The target was a flavin reductase from Eubacteriales.

Target sequence: MAEFKNAEEMLKNYTTHGCFVVAGERPNVMTASWGFFGEMWGKKVVVVPVRDSRFTKGIIDEKQEFTLCVPFGDKYKKELLYCGTKSGRDCDKVKDLSLKITPAKKVNTYVIDGCGAYYECKVLQVMNFSGQEISPFVKKAYGEKPDYHNFYFAEIVEEY

Starting nanobody, numbered sequentially along the chain: QVQLQESGGGLVQAGGSLRLSCAASRSIDNIINNNWYRQPPGMQRELVATIILDEFTLYADSVKGRFTISRDRARNTVYLQMNSLKPEDTGVYYCNAVSRESPFAPEEDYWGQGTQVTVSS

A model of the two together, with the target as the first chain:
Amino acid sequence: MAEFKNAEEMLKNYTTHGCFVVAGERPNVMTASWGFFGEMWGKKVVVVPVRDSRFTKGIIDEKQEFTLCVPFGDKYKKELLYCGTKSGRDCDKVKDLSLKITPAKKVNTYVIDGCGAYYECKVLQVMNFSGQEISPFVKKAYGEKPDYHNFYFAEIVEEY
Amino acid sequence: QVQLQESGGGLVQAGGSLRLSCAASRSIDNIINNNWYRQPPGMQRELVATIILDEFTLYADSVKGRFTISRDRARNTVYLQMNSLKPEDTGVYYCNAVSRESPFAPEEDYWGQGTQVTVSS
């Protein structure tokens, strides 16, 4: 099993307030409250689900890079809620929340200062439900007008 | 189609108070957050306040301690109480509501047309 710094806190955040996903030059910020991490293809990998409707999806598709910023405890709880319930299409979330940002080390975007752990990621593969037979469970979960997720399998190229 | 309408704007002297209202033409189901934005003259629109899930509030640093967002579900109305107003609070104020029918449904965005607030010295 690949060794991850802060694996327990990372997993805890997937079940509580989520983590920031940061991409692009402005940058754009969204909240991810689902995810997987592990070893795949001989690499340390995270899998970040991103809805079809998210503005950040288009940026990740173009740039193939993002950072995952993990606040510990209740740090940034309200900011994560805002970033998870408001599209960056019509607003600049860094500006809206007065977030302090620092350039990432290995990818061309930023990290959000004050988080407990950081993962700089390069996309390896995107997977989605297109062309797949979708199980009754998943159909029920997404409902009649689904906003399906795309799953970004990404190598962790820097971790701190 | 649900319409949002702001009211309560106007001209006020520095140090004064205004209460903005944002009324929905009918109830919006499954609201996630209600927001107030403002656009100062010649500047980009900026967040002023948000109330998320009728529980969590966030304010821009420039208005903390002076402005309060609240929601009256019975009246389908969101308020922005603005106290200790300053000339830099001048701008067009917009209300915004975001809803989602179910956890994995698309978000619906609703915007008002804006109301002018002018704070004179």
């Amino acid at each position: 099993m690949a060794e991850f710094k802060n694996a327990e806190e990372m997993l805890k955040n997937y079940t509580t307030h989520g983590c920031f996903v940061v991409a692009g030059e402005r940058p754009n910020v969204m909240t991810a409250s689902w995810g997987f991490f592990g070893e795949m293809w001989g690499k340390k990998v995270v899998v970040v689900p991103v809805r079809d409707s998210r503005f950040t999806k288009g940026i990740i598709d173009e740039k193939q890079e993002f950072t995952l910023c993990v606040p510990f405890g209740d740090k940034y709880k309200k900011e994560l809620l805002y970033c998870g319930t408001k599209s960056g299409r019509d607003c600049d979330k860094v500006k809206d929340l007065s977030l302090k940002i620092t350039p990432a080390k290995k990818v061309n975007t930023y990290v959000i200062d004050g988080c407990g752990a950081y993962y700089e990621c390069k996309v390896l593969q995107v997977m989605n439900f297109s062309g797949q037979e979708i199980s009754p469970f998943v159909k029920k979960a997404y409902g009649e007008k689904p906003d399906y997720h795309n799953f970004y399998f990404a190598e962790i190229v820097e971790e701190y | 189609q649900v319409q949002l309408q702001e009211s309560g704007g106007g001209l006020v002297q520095a140090g004064g108070s205004l209460r903005l209202s944002c009324a929905a033409s009918r109830s919006i189901d499954n609201i996630i957050n209600n927001n107030w934005y403002r656009q100062p003259p010649g500047m980009q629109r900026e967040l002023v306040a948000t109330i998320i899930l009728d529980e969590f509030t966030l304010y821009a640093d420039s208005v903390k301690g002076r402005f309060t967002i609240s929601r009256d579900r019975a009246r389908n109305t969101v308020y922005l109480q603005m106290n200790s107003l300053k000339p830099e609070d001048t701008g067009v104020y917009y209300c915004n509501a975001v809803s989602r029918e179910s956890p994995f449904a698309p978000e619906e965005d609703y915007w008002g047309q804006g109301t002018q607030v002018t704070v004179s010295s």

All structures and binding outcomes described here were computed with a model, and none was measured.

Against the starting design, the first parent, the L58Q/V98P variant lost heavily on predicted affinity. The binder's Leu58, in CDR2, had rested against the target's Lys78, while Val98, in CDR3, had only grazed the target's Thr85 and Lys86. The model could not place the variant reliably, and the effects of the polar glutamine and the backbone-restricting proline could not be separated.

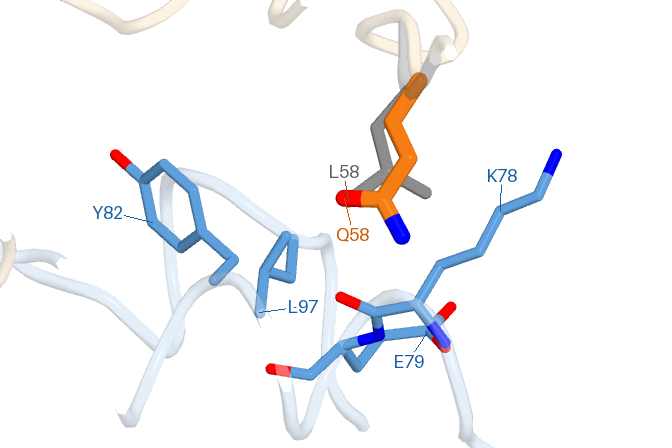
L58Q overlaid on the parent's pose near Lys78, Glu79, Tyr82 and Leu97, with the old side chain gray, the new one orange and target residues blue. Dashes in these pictures mark polar contacts in a single prediction; the description keeps to bonds found in a majority of the models.

Taken on its own, L58E appeared to disfavor binding strongly, and the predicted pose again became uncertain. A glutamate might seem a natural partner for the target's Lys78, but a lysine also offers a long hydrocarbon stem. The parent's leucine probably made use of that nonpolar surface, where a carboxylate would be costly to bury.

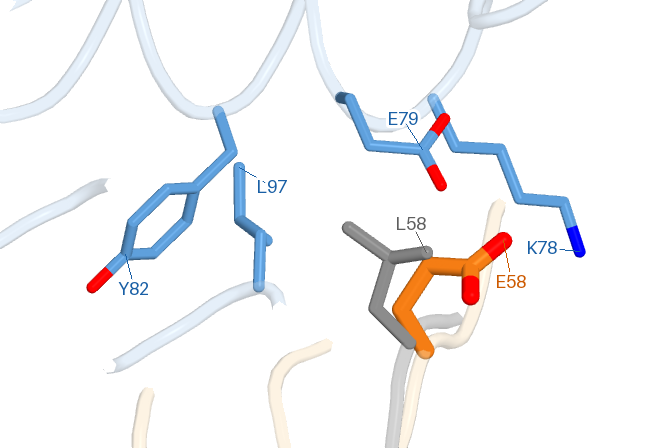
L58E overlaid on the parent's pose, with the target's Lys78, Glu79, Tyr82 and Leu97.

The predicted effect of T50Y/N96Q was much weaker binding. The binder's Thr50, in CDR2, had lain against the target's Tyr82, and its Asn96, in CDR3, had brushed the target's Lys86. Both replacements added bulk, so crowding was plausible, but no dependable pose emerged to show it.

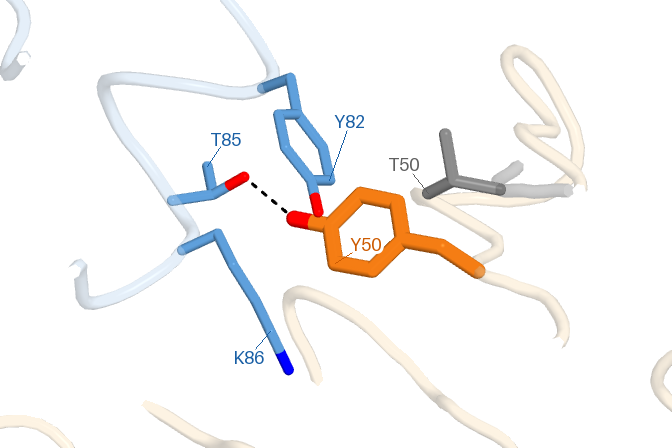
T50Y beside the target's Tyr82, Thr85 and Lys86.

As a result of R100G, much predicted affinity was lost. The binder's Arg100, in CDR3, had sat near the target's Arg51 and Arg54, so removing its charge might have been expected to relieve repulsion. Instead the pose became unreliable. The contacts did not explain this, although the arginine may have helped shape the loop.

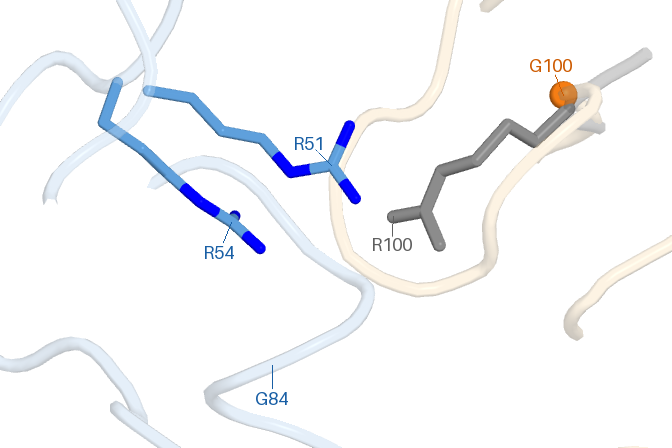
R100G overlaid on the parent's pose, with the target's Arg51, Arg54 and Gly84.

For I32S, the direction of predicted binding was downward. The binder's Ile32, in CDR1, had leaned on the target's Thr85, and the variant had no trustworthy pose. Serine is small and polar, and probably could not supply the same nonpolar cover for the threonine.

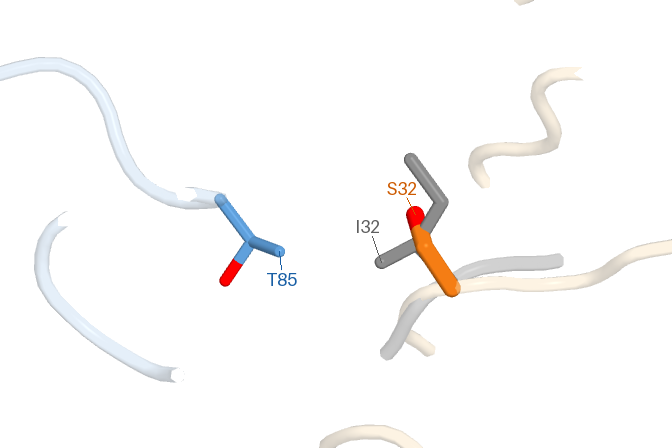
I32S beside the target's Thr85.

When the binder carried N33M, its predicted affinity rose. Asn33, in CDR1, had formed a hydrogen bond with the target's Thr85, whereas methionine lay across the target's Tyr82, Thr85 and Lys86. A flexible nonpolar side chain spanning this helical surface was apparently worth more than the polar contact. CDR3 also adjusted: the binder's Pro103 lost its backbone hydrogen bond to the target's Arg51, while Glu107 gained a salt bridge to that arginine and approached the target's like-charged Asp147. This variant became the parent.

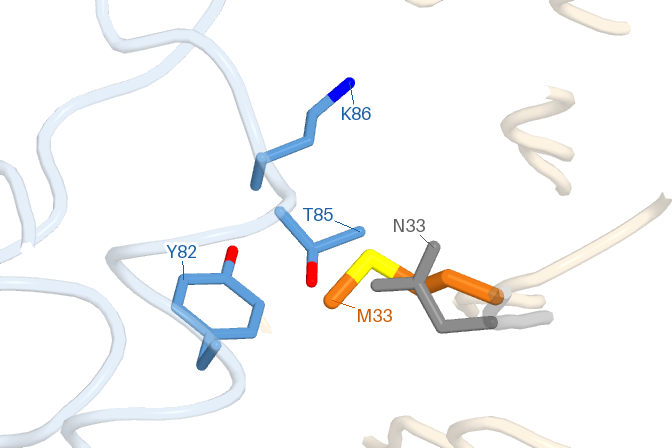
N33M with the target's Tyr82, Thr85 and Lys86.

Against the new parent, the L58H/E107K variant lost badly on predicted affinity. The binder's Leu58 had been touching the target's Lys78 and Tyr82, and its Glu107 had been paired with the target's Arg51. Histidine made the first site more polar, and lysine reversed the charge at the second. Either could explain why the model found no convincing pose.

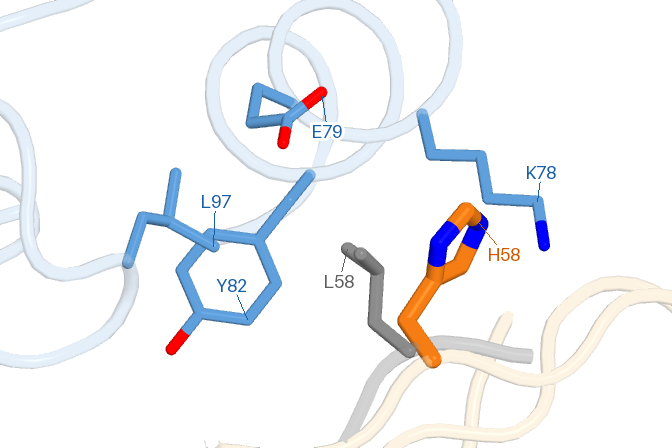
L58H overlaid on the parent's pose, with the target's Lys78, Glu79, Tyr82 and Leu97.

Taken as a pair, F56G/P106D appeared to disfavor binding in the model. Glycine gave up the contacts that the binder's Phe56, in CDR2, had made with the target's Lys77 and Leu81, although the neighboring Glu55 picked up both. In CDR3, Asp106 gained a hydrogen bond to the target's Ser53 but put a negative charge against its Asp147, where proline had been neutral. The binder's Thr50 and Ile52 also left the target's Tyr82, and Phe104 lost its backbone hydrogen bond to Asp147. The new contacts apparently could not offset these losses.

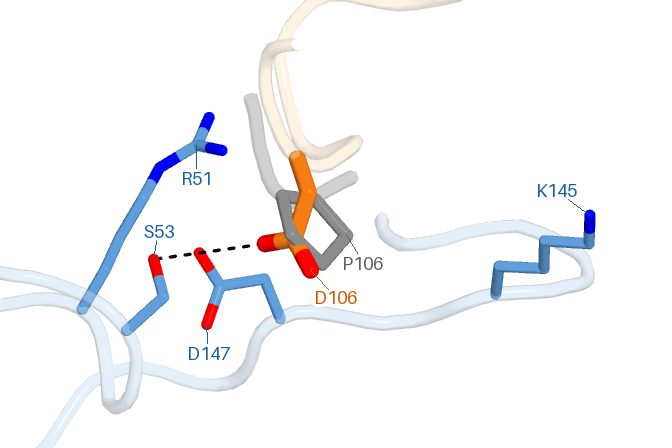
P106D with the target's Arg51, Ser53, Lys145 and Asp147.

The predicted effect of F56Y/L58M was stronger binding. The binder's Tyr56 kept an aromatic ring against the target's Lys77 and Leu81. Met58 retained leucine's contacts with the target's Lys78 and Tyr82 and also reached its Leu97. That longer nonpolar reach was a plausible source of the gain, though neither replacement was tested alone. The binder's framework residue Leu47 lost a backbone hydrogen bond to the target's Asp96. Both replacements passed into the next parent.

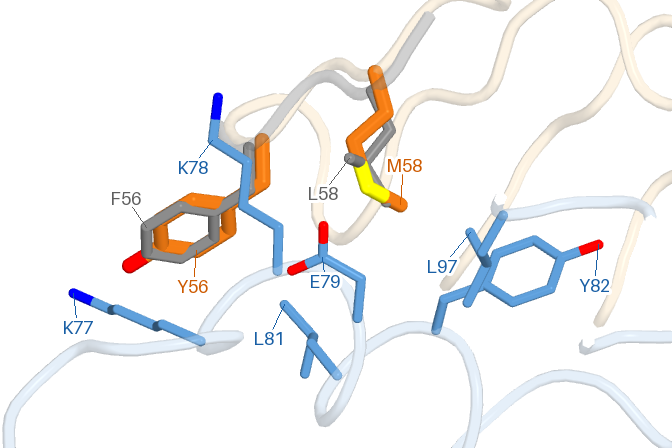
F56Y/L58M with the target's Lys77, Lys78, Leu81, Tyr82 and Leu97.

As a result of N34L/T57I, predicted affinity was gained. Position 34, in CDR1, had no lasting target contact before or after. Position 57, in CDR2, kept its hydrogen bond to the target's Lys78, which used the backbone and so did not require threonine. The binder's Leu47 recovered its bond to the target's Asp96. The side chains' own contacts did not explain the gain, so they may have acted by steadying the binder. This variant became the parent.

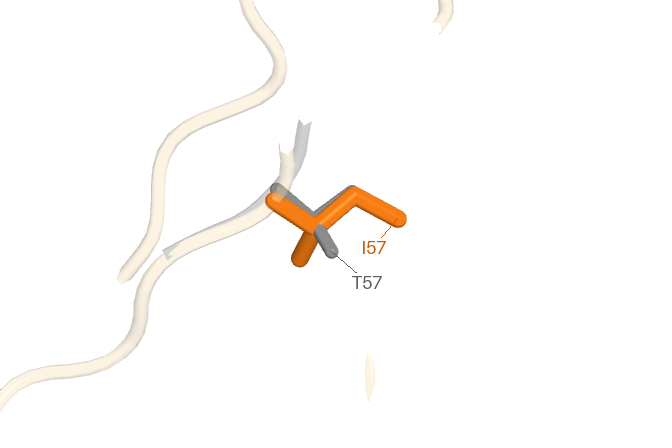
T57I, with no target residue near enough to be drawn.

For P106R/E107D, predicted binding moved downward. The binder's Arg106 stayed against the target's Asp147 and added a backbone hydrogen bond with its Lys145, but formed no salt bridge. Asp107, shorter than glutamate, lost the bridge to the target's Arg51, suggesting that reach mattered as well as charge. The binder's Thr50 also slipped off the target's Tyr82.

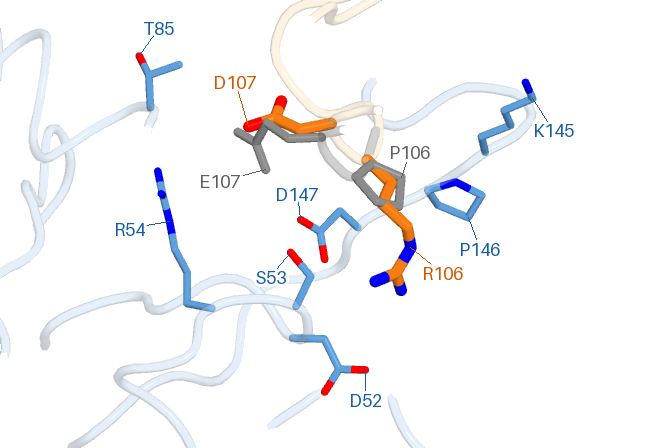
P106R/E107D with the target's Ser53, Arg54, Thr85, Lys145 and Asp147.

When the binder carried E101P/P106R, its predicted affinity fell sharply. Glu101, in CDR3, had only skimmed the target's Lys145, and proline made no stable contact. The binder's Arg106 touched the target's Ser53 and Asp147, while Thr50 again left the target's Tyr82. These changes seemed modest for so large a fall, and moving a proline within the loop may have altered its preferred shape.

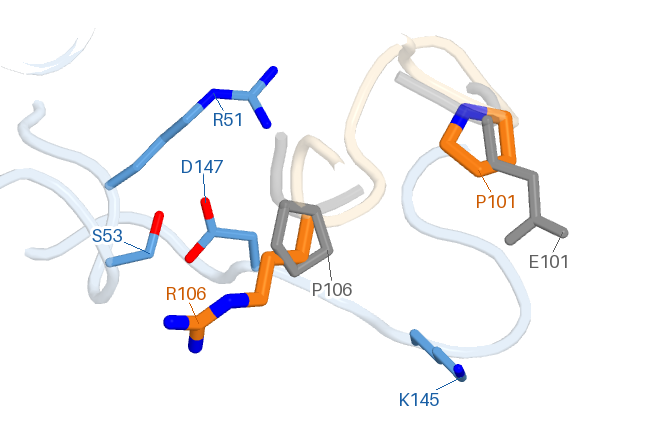
E101P/P106R with the target's Arg51, Ser53, Lys145 and Asp147.

Against the parent, the Y56L variant lost heavily on predicted affinity. The binder's Tyr56 had covered the target's Lys77, Lys78 and Leu81, but leucine reached only Lys78. Although the binder's Leu53 picked up the Leu81 contact, its Leu47 and Thr50 lost interactions with the target's Asp96 and Tyr82, respectively. This single replacement suggested that hydrophobicity was not enough, and that the broad ring mattered.

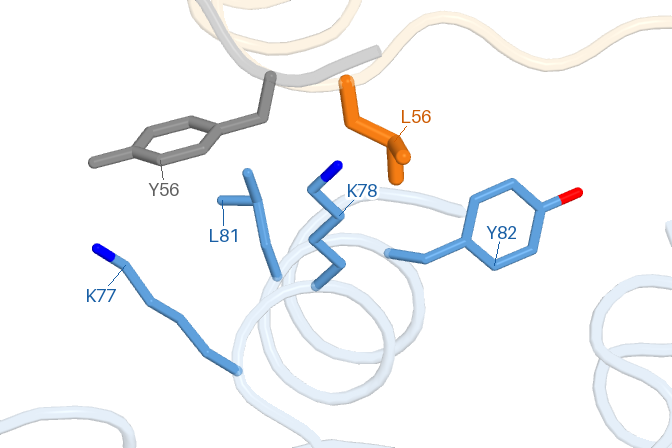
Y56L with the target's Lys77, Lys78, Leu81 and Tyr82.

Taken together, the replacements in Y56D/A105Q appeared to disfavor binding in the model. The binder's Asp56 touched only the target's Lys78 and formed no salt bridge with either nearby lysine. In CDR3, Gln105 traded alanine's backbone hydrogen bond to the target's Arg51 for several glancing contacts. The decline was milder than with Y56L, so lost coverage at position 56 could not by itself account for the size of each loss.

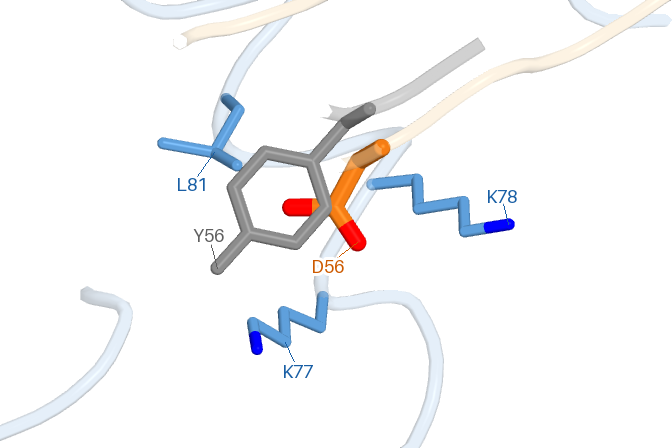
Y56D with the target's Lys77, Lys78 and Leu81.

The predicted effect of E101G/D109L was much weaker binding. Gly101 gave up a marginal contact with the target's Lys145. The binder's Asp109, in CDR3, had formed a salt bridge with the target's Lys86 despite lying near its Asp90, and leucine could not replace that bridge. The binder's Thr50 and Met58 both came away from the target's Tyr82. The lost charge pairing, a looser loop, or both could have been responsible.

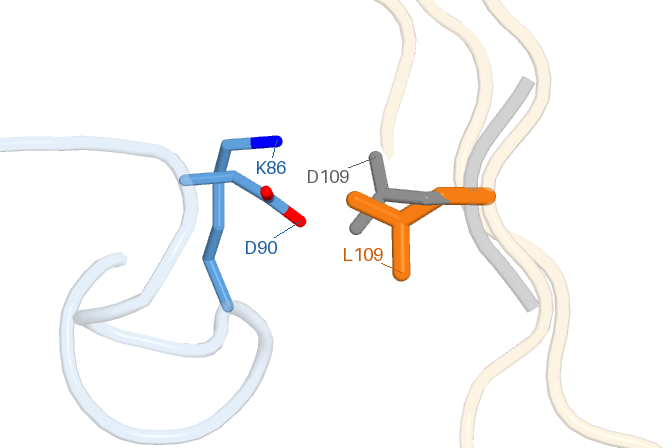
D109L with the target's Lys86 and Asp90.

As a result of A105H, a great deal of predicted affinity was lost. Histidine kept the backbone hydrogen bond to the target's Arg51, and it also pressed against the target's Lys145 and hydrogen-bonded to that residue's backbone. However, the binder's Phe104 lost contact with the target's His149, and Thr50 with Tyr82. The larger side chain probably won its own contacts by disturbing its neighbor's fit.

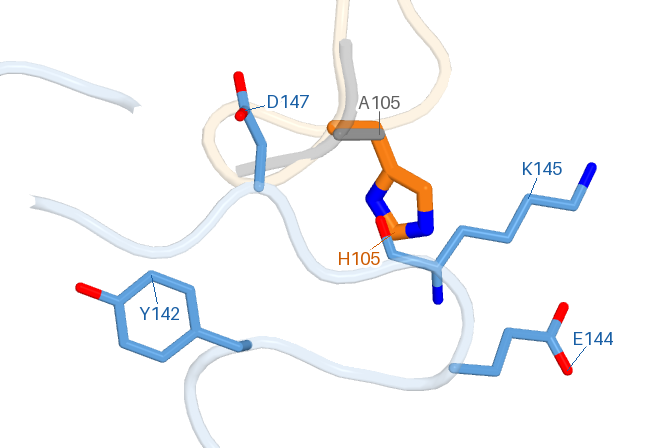
A105H with the target's Tyr142, Glu144, Lys145 and Asp147.

For Y56I/D109A, predicted binding moved steeply downward. The binder's Ile56 touched the target's Lys78 and Leu81 but missed Lys77, and the adjacent Ile57 lost its backbone hydrogen bond to Lys78. Ala109 gave up the salt bridge to the target's Lys86. Any relief from removing a negative charge near the target's Asp90 apparently fell short of these combined losses.

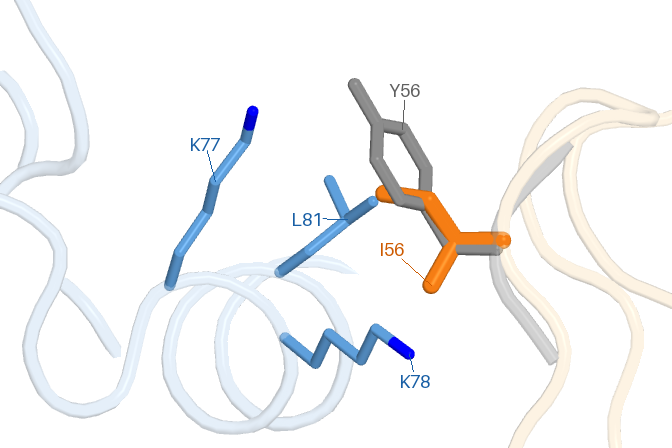
Y56I with the target's Lys77, Lys78 and Leu81.

When the binder carried N96Q/R100N, its predicted affinity fell sharply. Gln96 preserved the hydrogen bond that asparagine made to the target's Lys86 in this parent, while Asn100 had no lasting target contact. The binder's Tyr37 gained a hydrogen bond to Lys86, and Glu107 a salt bridge to the target's Arg54, but Asp109 lost its bridge to Lys86. As with R100G, removing an apparently repulsive arginine brought no net benefit, though here the two replacements could not be judged separately.

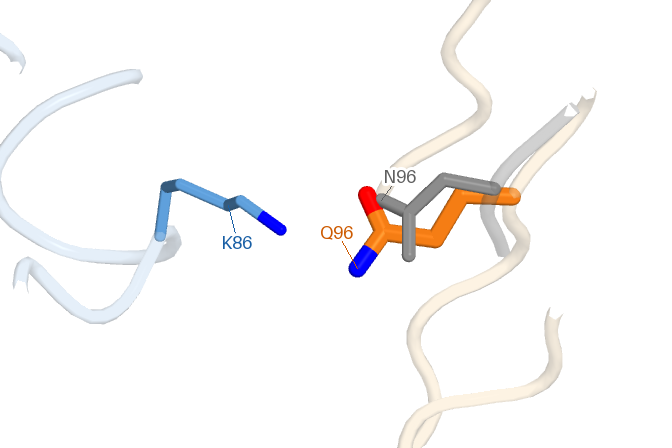
N96Q beside the target's Lys86.

The best design overall carried N33M/N34L/F56Y/T57I/L58M. It had a confidently modelled interface and was predicted to bind far better than the starting nanobody.

Final sequence: QVQLQESGGGLVQAGGSLRLSCAASRSIDNIIMLNWYRQPPGMQRELVATIILDEYIMYADSVKGRFTISRDRARNTVYLQMNSLKPEDTGVYYCNAVSRESPFAPEEDYWGQGTQVTVSS

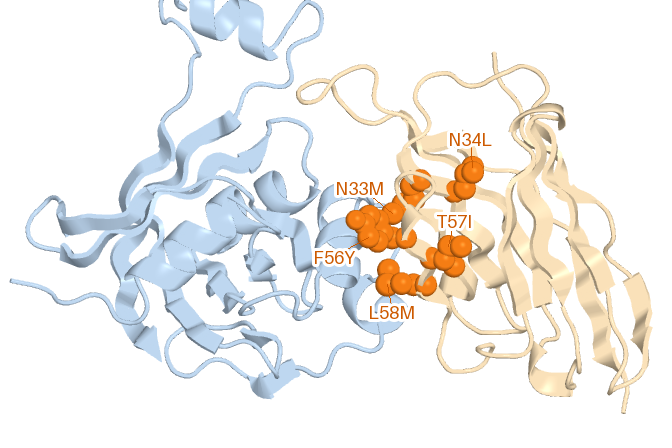
The whole final complex, with the target pale blue, the binder pale orange and side chains that differ from the start as orange spheres.

The predictions favored broad, largely nonpolar cover of the target's helical surface from Lys77 to Lys86. In the binder, this meant an aromatic ring at position 56, methionine at 33, leucine or methionine at 58, and isoleucine rather than serine at 32. Tyr37, Leu47, Thr50 and Ile52 completed the packing around the target's Tyr82. Hydrophobic residues at 34 and 57 were favored as a pair, for reasons the contacts left unclear.

In CDR3, the predictions favored the existing loop. The binder's Phe104 sat among the target's Trp34, Tyr142 and His149, although no replacement tested it, and it was followed by a small Ala105 and Pro106. The acidic Glu107 and Asp109 paired with the target's Arg51 and Lys86, respectively, and the binder's Asn96 also bonded to Lys86.

The predictions argued against acidic residues at 56 or 58 despite the nearby target lysines, non-aromatic residues at 56, and bulk at 105. They also disfavored every variant that removed Arg100 or Asp109, even though each sat near a like charge on the target.